# Side-chain replacements in a minibinder against ribonuclease P protein

The target was the ribonuclease P protein component: MSTYAFNRELRLLTPEHYQKVFQQAHSAGSPHLTIIARANNLSHPRLGLAVPKKQIKTAVGRNRFKRICRESFRLHQNQLANKDFVVIAKKSAQDLSNEELFNLLGKLWQRLSRPSRG

The starting minibinder was: HFDAELQGLHDKVAGVERELEERLEAAVRAGDHERTVDLGEDIIAQLIAIAGELIHYLRRNPQSAANVDEVLDFAISVMLRAEAAVNAAKRALQ

Co-folded model of the target and the binder:
Amino acid sequence: MSTYAFNRELRLLTPEHYQKVFQQAHSAGSPHLTIIARANNLSHPRLGLAVPKKQIKTAVGRNRFKRICRESFRLHQNQLANKDFVVIAKKSAQDLSNEELFNLLGKLWQRLSRPSRG
Amino acid sequence: HFDAELQGLHDKVAGVERELEERLEAAVRAGDHERTVDLGEDIIAQLIAIAGELIHYLRRNPQSAANVDEVLDFAISVMLRAEAAVNAAKRALQ
């Protein structure tokens, strides 16, 4: 999954379209990260990642965060709803162990993966 | 009139726009395609994060939807400029 899906939604650029995207988006989060999810018209989920350098300053830290998110997404993908998920890092994500971050993502995927009713 | 929290989010977008104008556009003029991609993708990541903050603000302040739309439109306009630069730089690197 990539930021392309999120960017594509942004390229359909009327104010009304973006208002609908955010009105239909679900979010779940913690002090360490936020996940924004929006139903898509595909037969599978997609993943986007936003890891600003101002939040996680080192490339090693940003790459670690991205790798863990992709691994968690891959392990849960058959259980996820057909949504575009965008994971947004916060600075304190660096303070979590790999196990803590995996556990947090697993809980958030489940919260966000219930079928949408529209 | 934006309240203090929404004004802060607007000011974050304005700061990212300044970064685009001062750093990203300079990399474009220099033909530094790798730096253009790096800067542009970080600018996009910052604006996505601000959009996330706007969603949380809107949930707590549903009466402010029109004002949130204004800040979001601003953020999207900056994203489009960054994305265009990134896409052009990626094509040049092929």

Every structure and binding outcome here was computed, and none was measured in an experiment.

## E to Q at position 19, I to N at position 48

This design ranked far lower than the start, which remained the parent. Binder E19, in helix 1, had only grazed target K54, while I48, in helix 2, had rested against target A50 and I88. No reliable pose emerged, but a polar amide probably suited that nonpolar patch poorly.

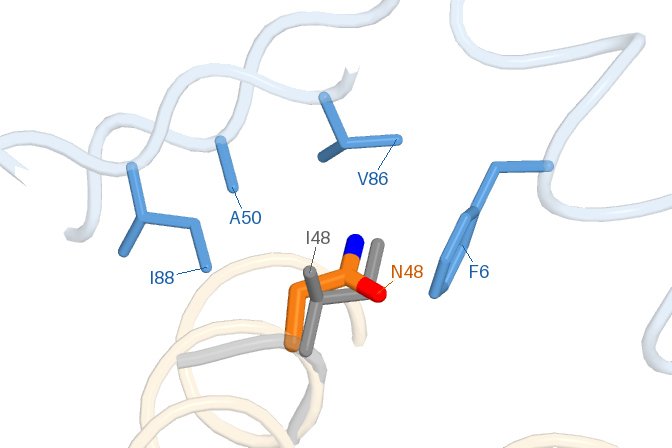
I to N at position 48 is overlaid on the parent's pose, with the old side chain gray, the new one orange and target F6, A50, V86 and I88 blue. Throughout, dashed lines are the polar contacts of just the one model drawn; a bond that most other predictions lack is treated as absent in the text.

## D to F at position 42, I to E at position 76

Predicted affinity fell steeply, and the binder could not be placed with confidence. Its D42, in helix 2, had hydrogen-bonded to the backbone of target K53, which a phenylalanine side chain cannot do. Binder I76, in helix 3, had made no lasting contact, though a charge there may also have hurt.

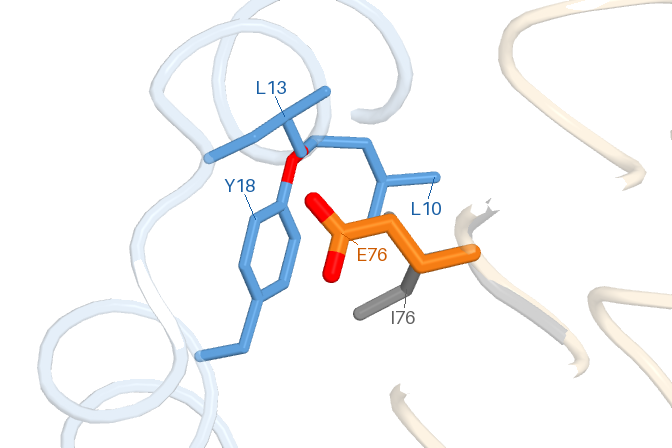
I to E at position 76 is overlaid on the parent's pose near target L10, L13 and Y18.

## I to V at position 76, L to S at position 80

With two smaller side chains in helix 3, the design was predicted to bind more weakly. Neither original residue had touched the target consistently and the new pose was uncertain, so contacts did not explain the decline.

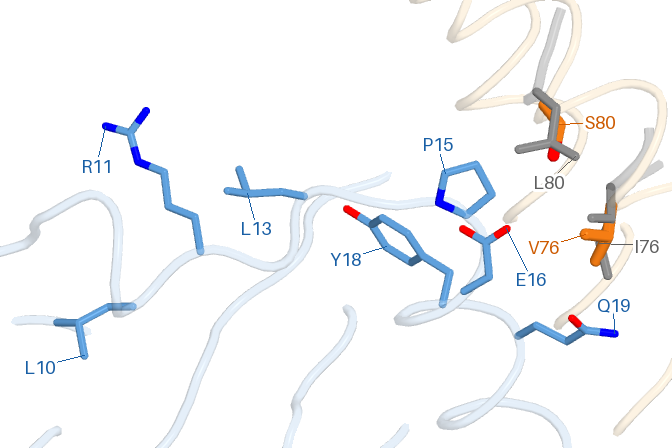
I to V at position 76 and L to S at position 80 appear with target P15, E16, Y18 and Q19.

## A to Y at position 45

This single replacement in helix 2 decreased predicted affinity sharply. The alanine had fitted against target A50 and P52. Tyrosine gave no trustworthy pose, suggesting that a space suited to a methyl group could not hold a ring.

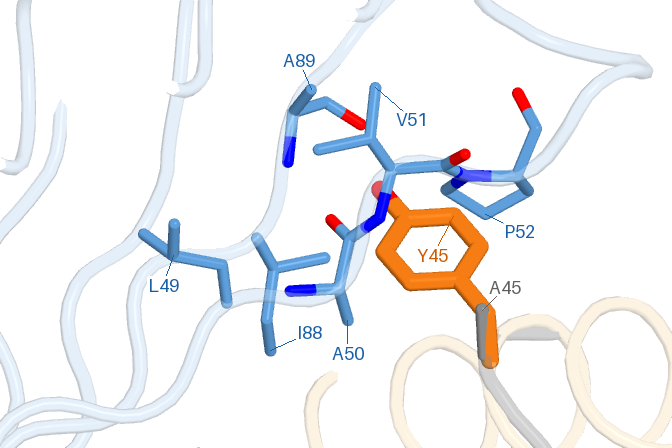
A to Y at position 45 is overlaid on the parent's pose beside target A50, V51, P52 and I88.

## D to Y at position 42, E to T at position 83

The pair ranked far lower than the parent and left the pose unresolved. Binder E83, in helix 3, had lacked a steady partner, so the likelier cause was losing the aspartate that bonded to target K53.

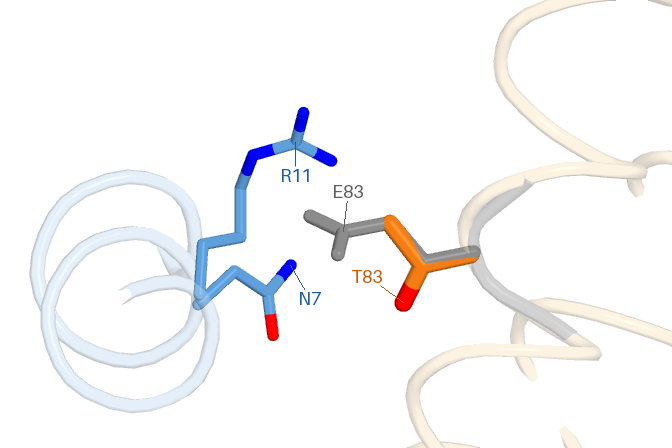
E to T at position 83 is overlaid on the parent's pose near target N7 and R11.

## L to R at position 80

Predicted affinity rose greatly, and this design became the parent. Where leucine had made no stable contact, arginine lay against target P15 and formed a salt bridge with E16. Its long stem and positive tip seemed well matched to a proline beside an acid. Binder M79 also gained contact with target Y18, while binder Q46 stopped leaning on target K54.

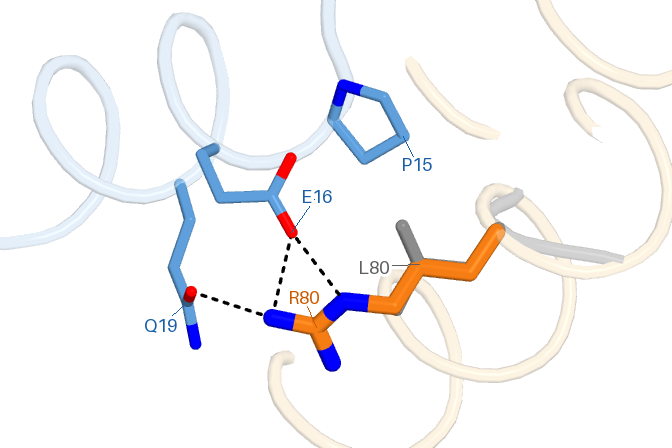
L to R at position 80 is shown with target P15, E16 and Q19, the earlier binder overlaid on the new pose.

## E to R at position 17, D to Q at position 69

The ranking hardly moved, so the parent stayed. Binder position 17, in helix 1, engaged the target with neither side chain, and Q69, in helix 3, only brushed target Q23. Both seemed too peripheral to matter much.

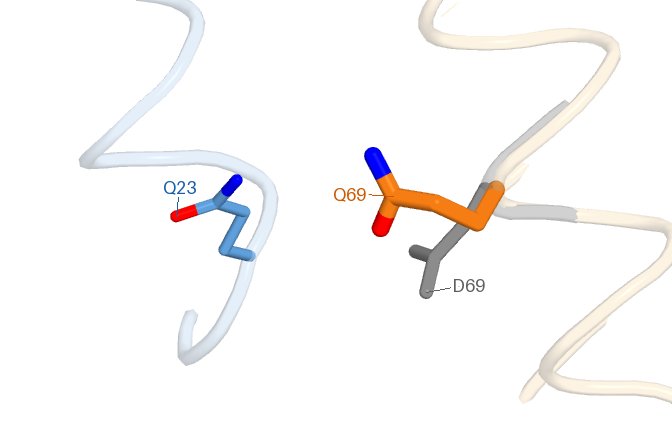
D to Q at position 69 appears beside target Q23.

## I to Y at position 48, E to F at position 83

This design was predicted to bind more tightly, and both replacements were carried forward. Binder I48 had touched target Y18, F22, A50 and I88. Tyrosine instead met L13, H17, Y18 and V86, hydrogen-bonding to H17 and the Y18 backbone.

Binder F83 kept the contact with target P15, added T14 and removed a negative charge near target E16, plausibly relieving repulsion. Elsewhere, binder E19 formed a salt bridge with target K54, and binder L47 met target Y18 through packing and a backbone hydrogen bond. Either replacement could have supplied the gain.

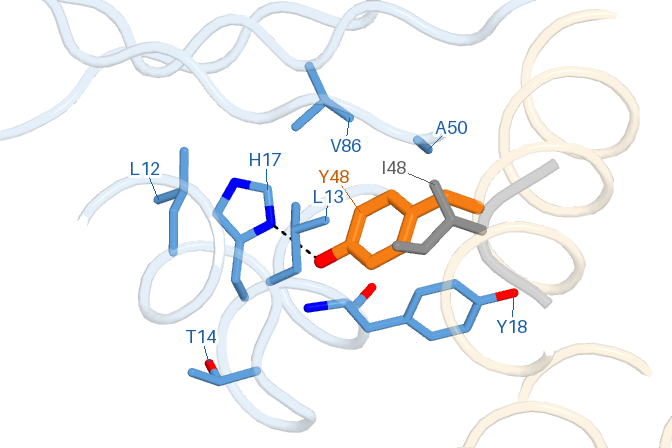
I to Y at position 48 is shown among target L13, H17, Y18 and V86.

## L to I at position 72, F to I at position 83

Predicted affinity was essentially unchanged, and neither isoleucine was kept. Binder I72, in helix 3, touched target Y18 and F22 just as leucine had. I83 retained target P15 but lost T14, suggesting that a nonpolar side chain could serve here without a ring.

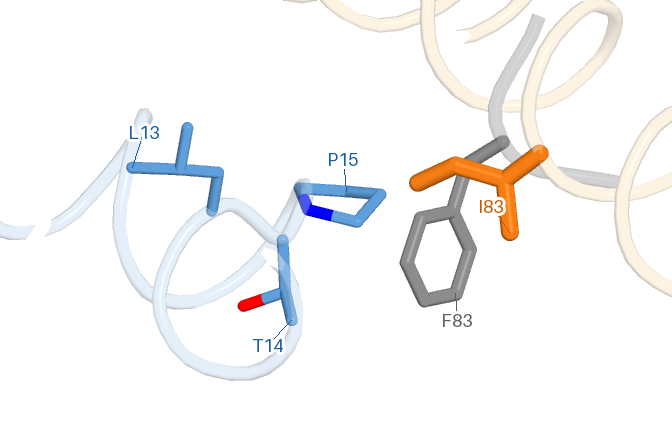
F to I at position 83 appears with target L13, T14 and P15.

## D to Q at position 42, F to N at position 83

The two amides sent predicted affinity far below the parent's, with no dependable pose. They removed both the carboxylate at target K53 and the ring covering target T14 and P15. Either loss could have been responsible.

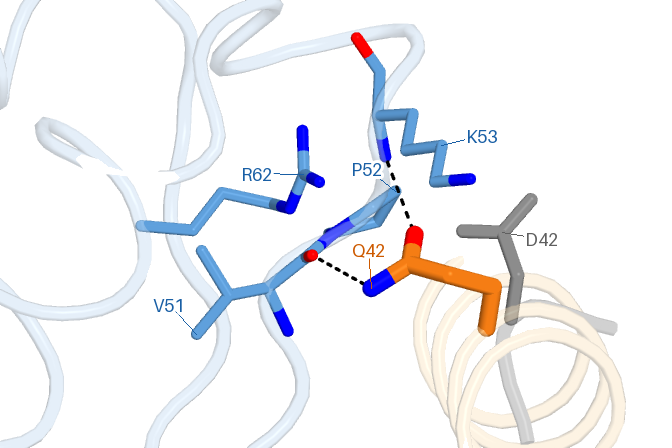
D to Q at position 42 is shown near target V51, P52, K53 and R62.

## L to I at position 54, I to M at position 55

These helix 2 replacements ranked about level with the parent and were set aside. Binder position 54 still touched target F22. The flexible M55 kept target V21, F22 and I36 and reached A25 and H26 too, but wider contact brought no evident benefit.

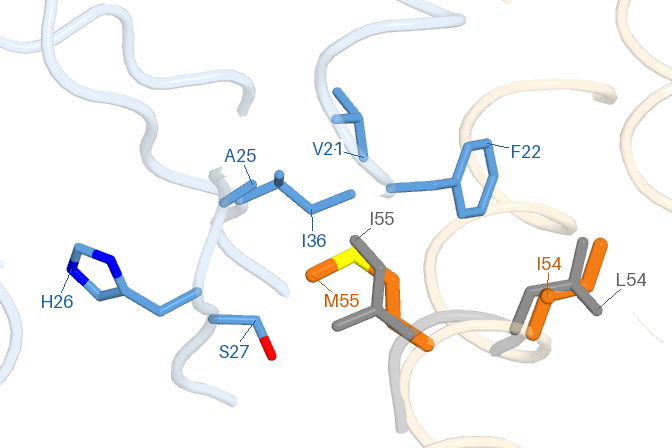
I to M at position 55 and L to I at position 54 appear with target V21, F22, A25, H26 and I36.

## L to D at position 47, I to F at position 76

The design was predicted to bind far more weakly. In helix 2, D47 lost the packing and backbone hydrogen bond that leucine had made with target Y18. The pose shifted, and F76 met target P15, E16 and Q19, where isoleucine had met Y18 and Q19. Binder Y48 also let go of target L13 and H17. A charge beside the target's Y18 ring may have driven the shift, though the pair could not establish that.

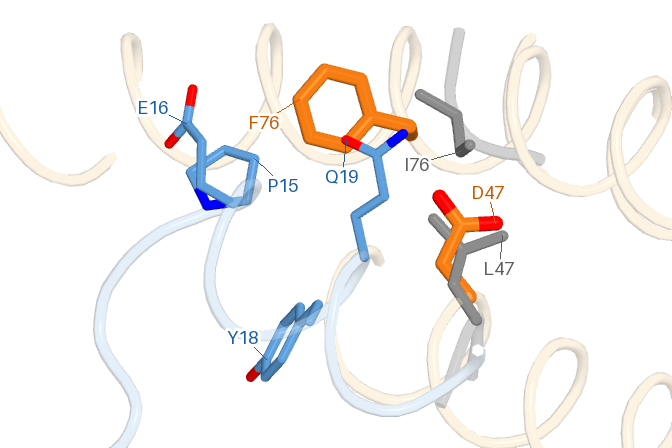
I to F at position 76 and L to D at position 47 appear with target P15, E16, Y18 and Q19.

## Y to I at position 48, I to F at position 76

Predicted affinity increased, making this the new parent. Binder I48 gave up tyrosine's hydrogen bonds and returned to target Y18, F22, A50 and I88. F76 kept target Y18 and Q19 and added F22, plausibly a good setting for an aromatic ring. Binder R80 gained a hydrogen bond to target Q19 and binder F83 reached target L13, while binder E19 and L47 lost their contacts.

The two replacements could not be credited separately. Still, F76 was accommodated here, which pointed toward D47, or F76 alongside Y48, as the previous design's trouble.

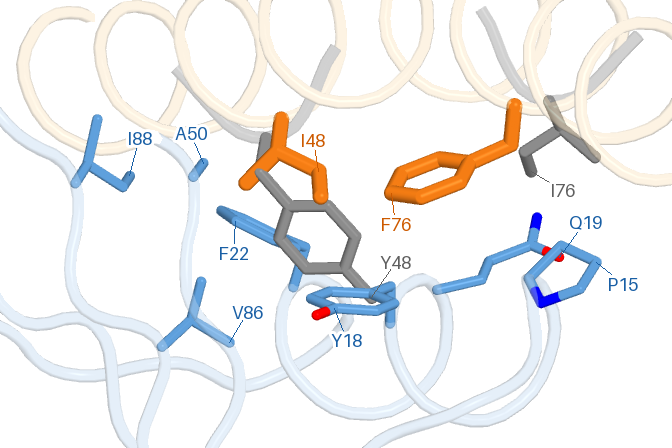
Y to I at position 48 and I to F at position 76 appear with target Y18, Q19, F22, A50 and I88.

## A to L at position 51, L to K at position 72

There was no appreciable change in rank, and the parent stood. Binder L51, in helix 2, touched target F22 as alanine had. K72 turned a glancing contact with F22 into a hydrogen bond to its backbone, but binder I55 lost target A25 and I36, perhaps cancelling any gain.

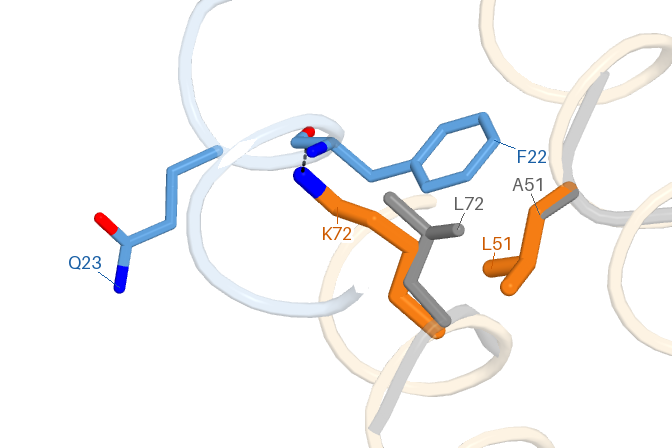
A to L at position 51 and L to K at position 72 appear beside target F22 and Q23.

## A to L at position 51, I to H at position 55

Predicted affinity held steady, and neither replacement was adopted. Binder L51 again met target F22. H55 left F22, kept target A25 and I36, and added H26 and a hydrogen bond to S27. Binder I48 and F76 also lost F22, so the polar gain may have been paid for in nonpolar packing.

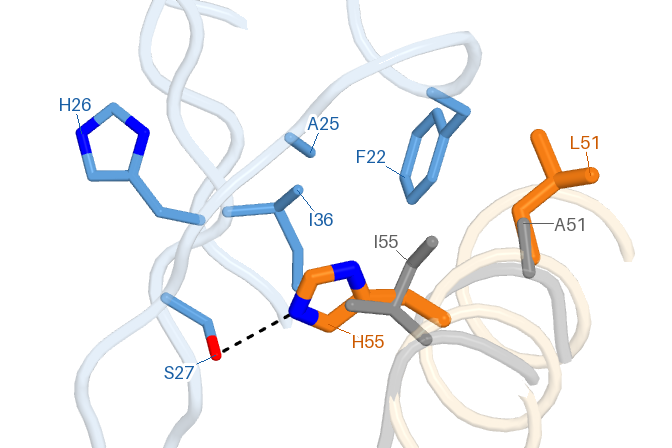
I to H at position 55 and A to L at position 51 appear with target F22, A25, H26, S27 and I36.

## G to I at position 52, I to W at position 55

These larger helix 2 residues ranked far lower than the parent. Binder G52 had skimmed target F22, I36 and I88, and isoleucine pressed against all three. W55 exchanged target F22 and I36 for H26 and S27, and binder I48 lost F22. Bulk at either position may have wedged the helix away from its seat.

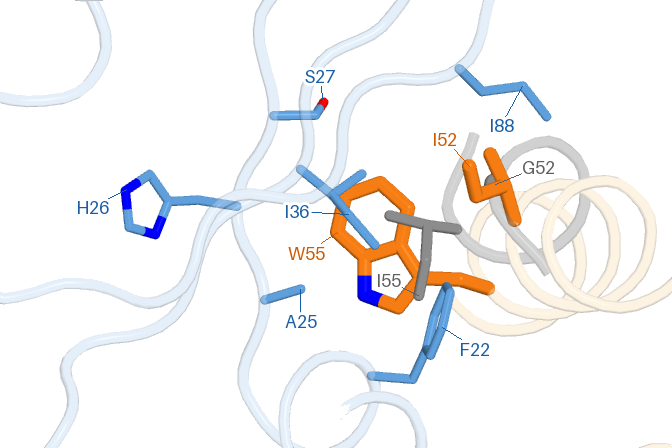
I to W at position 55 and G to I at position 52 appear with target F22, H26, S27, I36 and I88.

## D to F at position 42, F to M at position 83

A large fall in predicted affinity followed. Binder F42 lay against target K53 and R62 without aspartate's hydrogen bond. Nearby, binder D38 lost its salt bridge to K53 and binder A45 lost target P52. M83 kept target T14, P15 and Y18, losing only L13, so position 42 seemed the likelier cause.

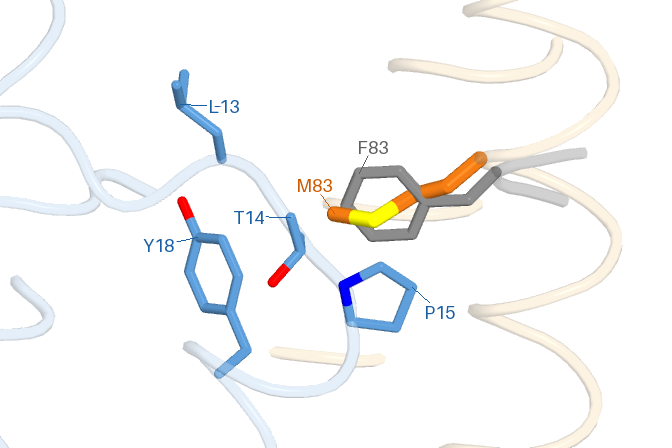
F to M at position 83 is shown with target L13, T14, P15 and Y18.

## K to R at position 90

This helix 3 replacement left predicted affinity about the same and was not kept. Neither side chain held the target. Binder R80 lost its salt bridge to target E16, hinting that the value of R80 went beyond that charge pair.

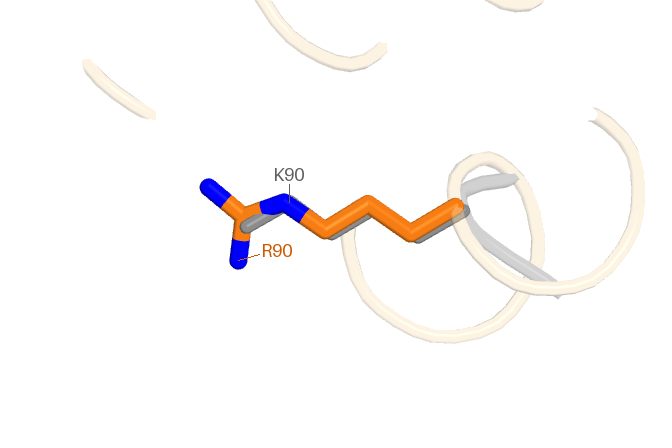
K to R at position 90 is shown with no target residue close enough to draw.

## D to K at position 38, F to L at position 76

Predicted affinity decreased, and the parent was retained. Reversing the charge at binder position 38, in helix 2, removed the salt bridge with target K53. The smaller L76 kept target Q19 and F22 but lost Y18. Either loss could have contributed.

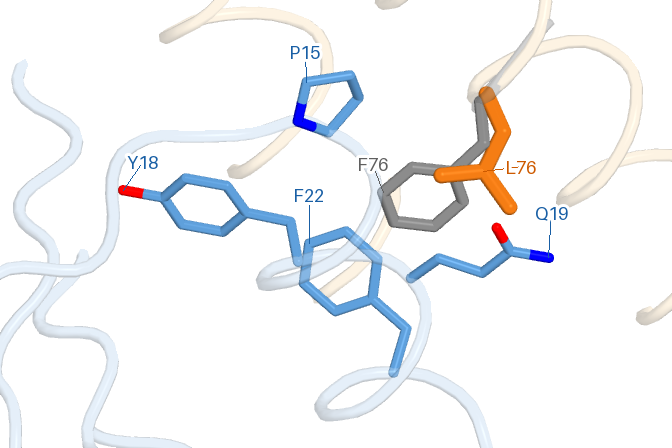
F to L at position 76 appears with target P15, Y18, Q19 and F22.

## What this target wanted from a binder

The best design carried I to F at position 76, L to R at position 80 and E to F at position 83. It ranked far higher than the start and had a confidently predicted interface.

Its sequence was: HFDAELQGLHDKVAGVERELEERLEAAVRAGDHERTVDLGEDIIAQLIAIAGELIHYLRRNPQSAANVDEVLDFAFSVMRRAFAAVNAAKRALQ

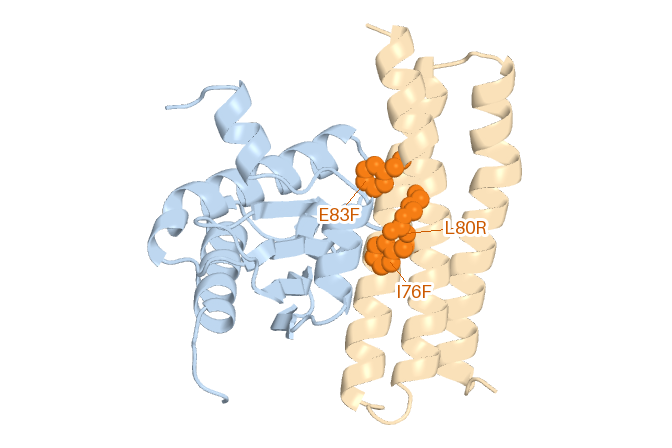
The whole final complex shows the target in pale blue, the binder in pale orange and the side chains that differ from the start as orange spheres.

Along binder helix 2, the predictions favored acidic D38 and D42 at target K53, a small A45 against target A50 and P52, and a hydrophobic I48 among target Y18, F22, A50 and I88. Binder A51 and I55 completed the cover over target F22 and tolerated some variation.

Along helix 3, they favored an aromatic F76 against target Y18, Q19 and F22, and a nonpolar residue at position 83 over target P15. The long, positive R80, beside target P15, E16 and Q19, was the only replacement to raise predicted affinity when tried alone.

The predictions argued against tyrosine at binder position 45. With less certainty, because these replacements came in pairs, they also disfavored replacing D42, reversing the charge at 38, putting aspartate at 47 or asparagine at 48, and enlarging 52 and 55 together.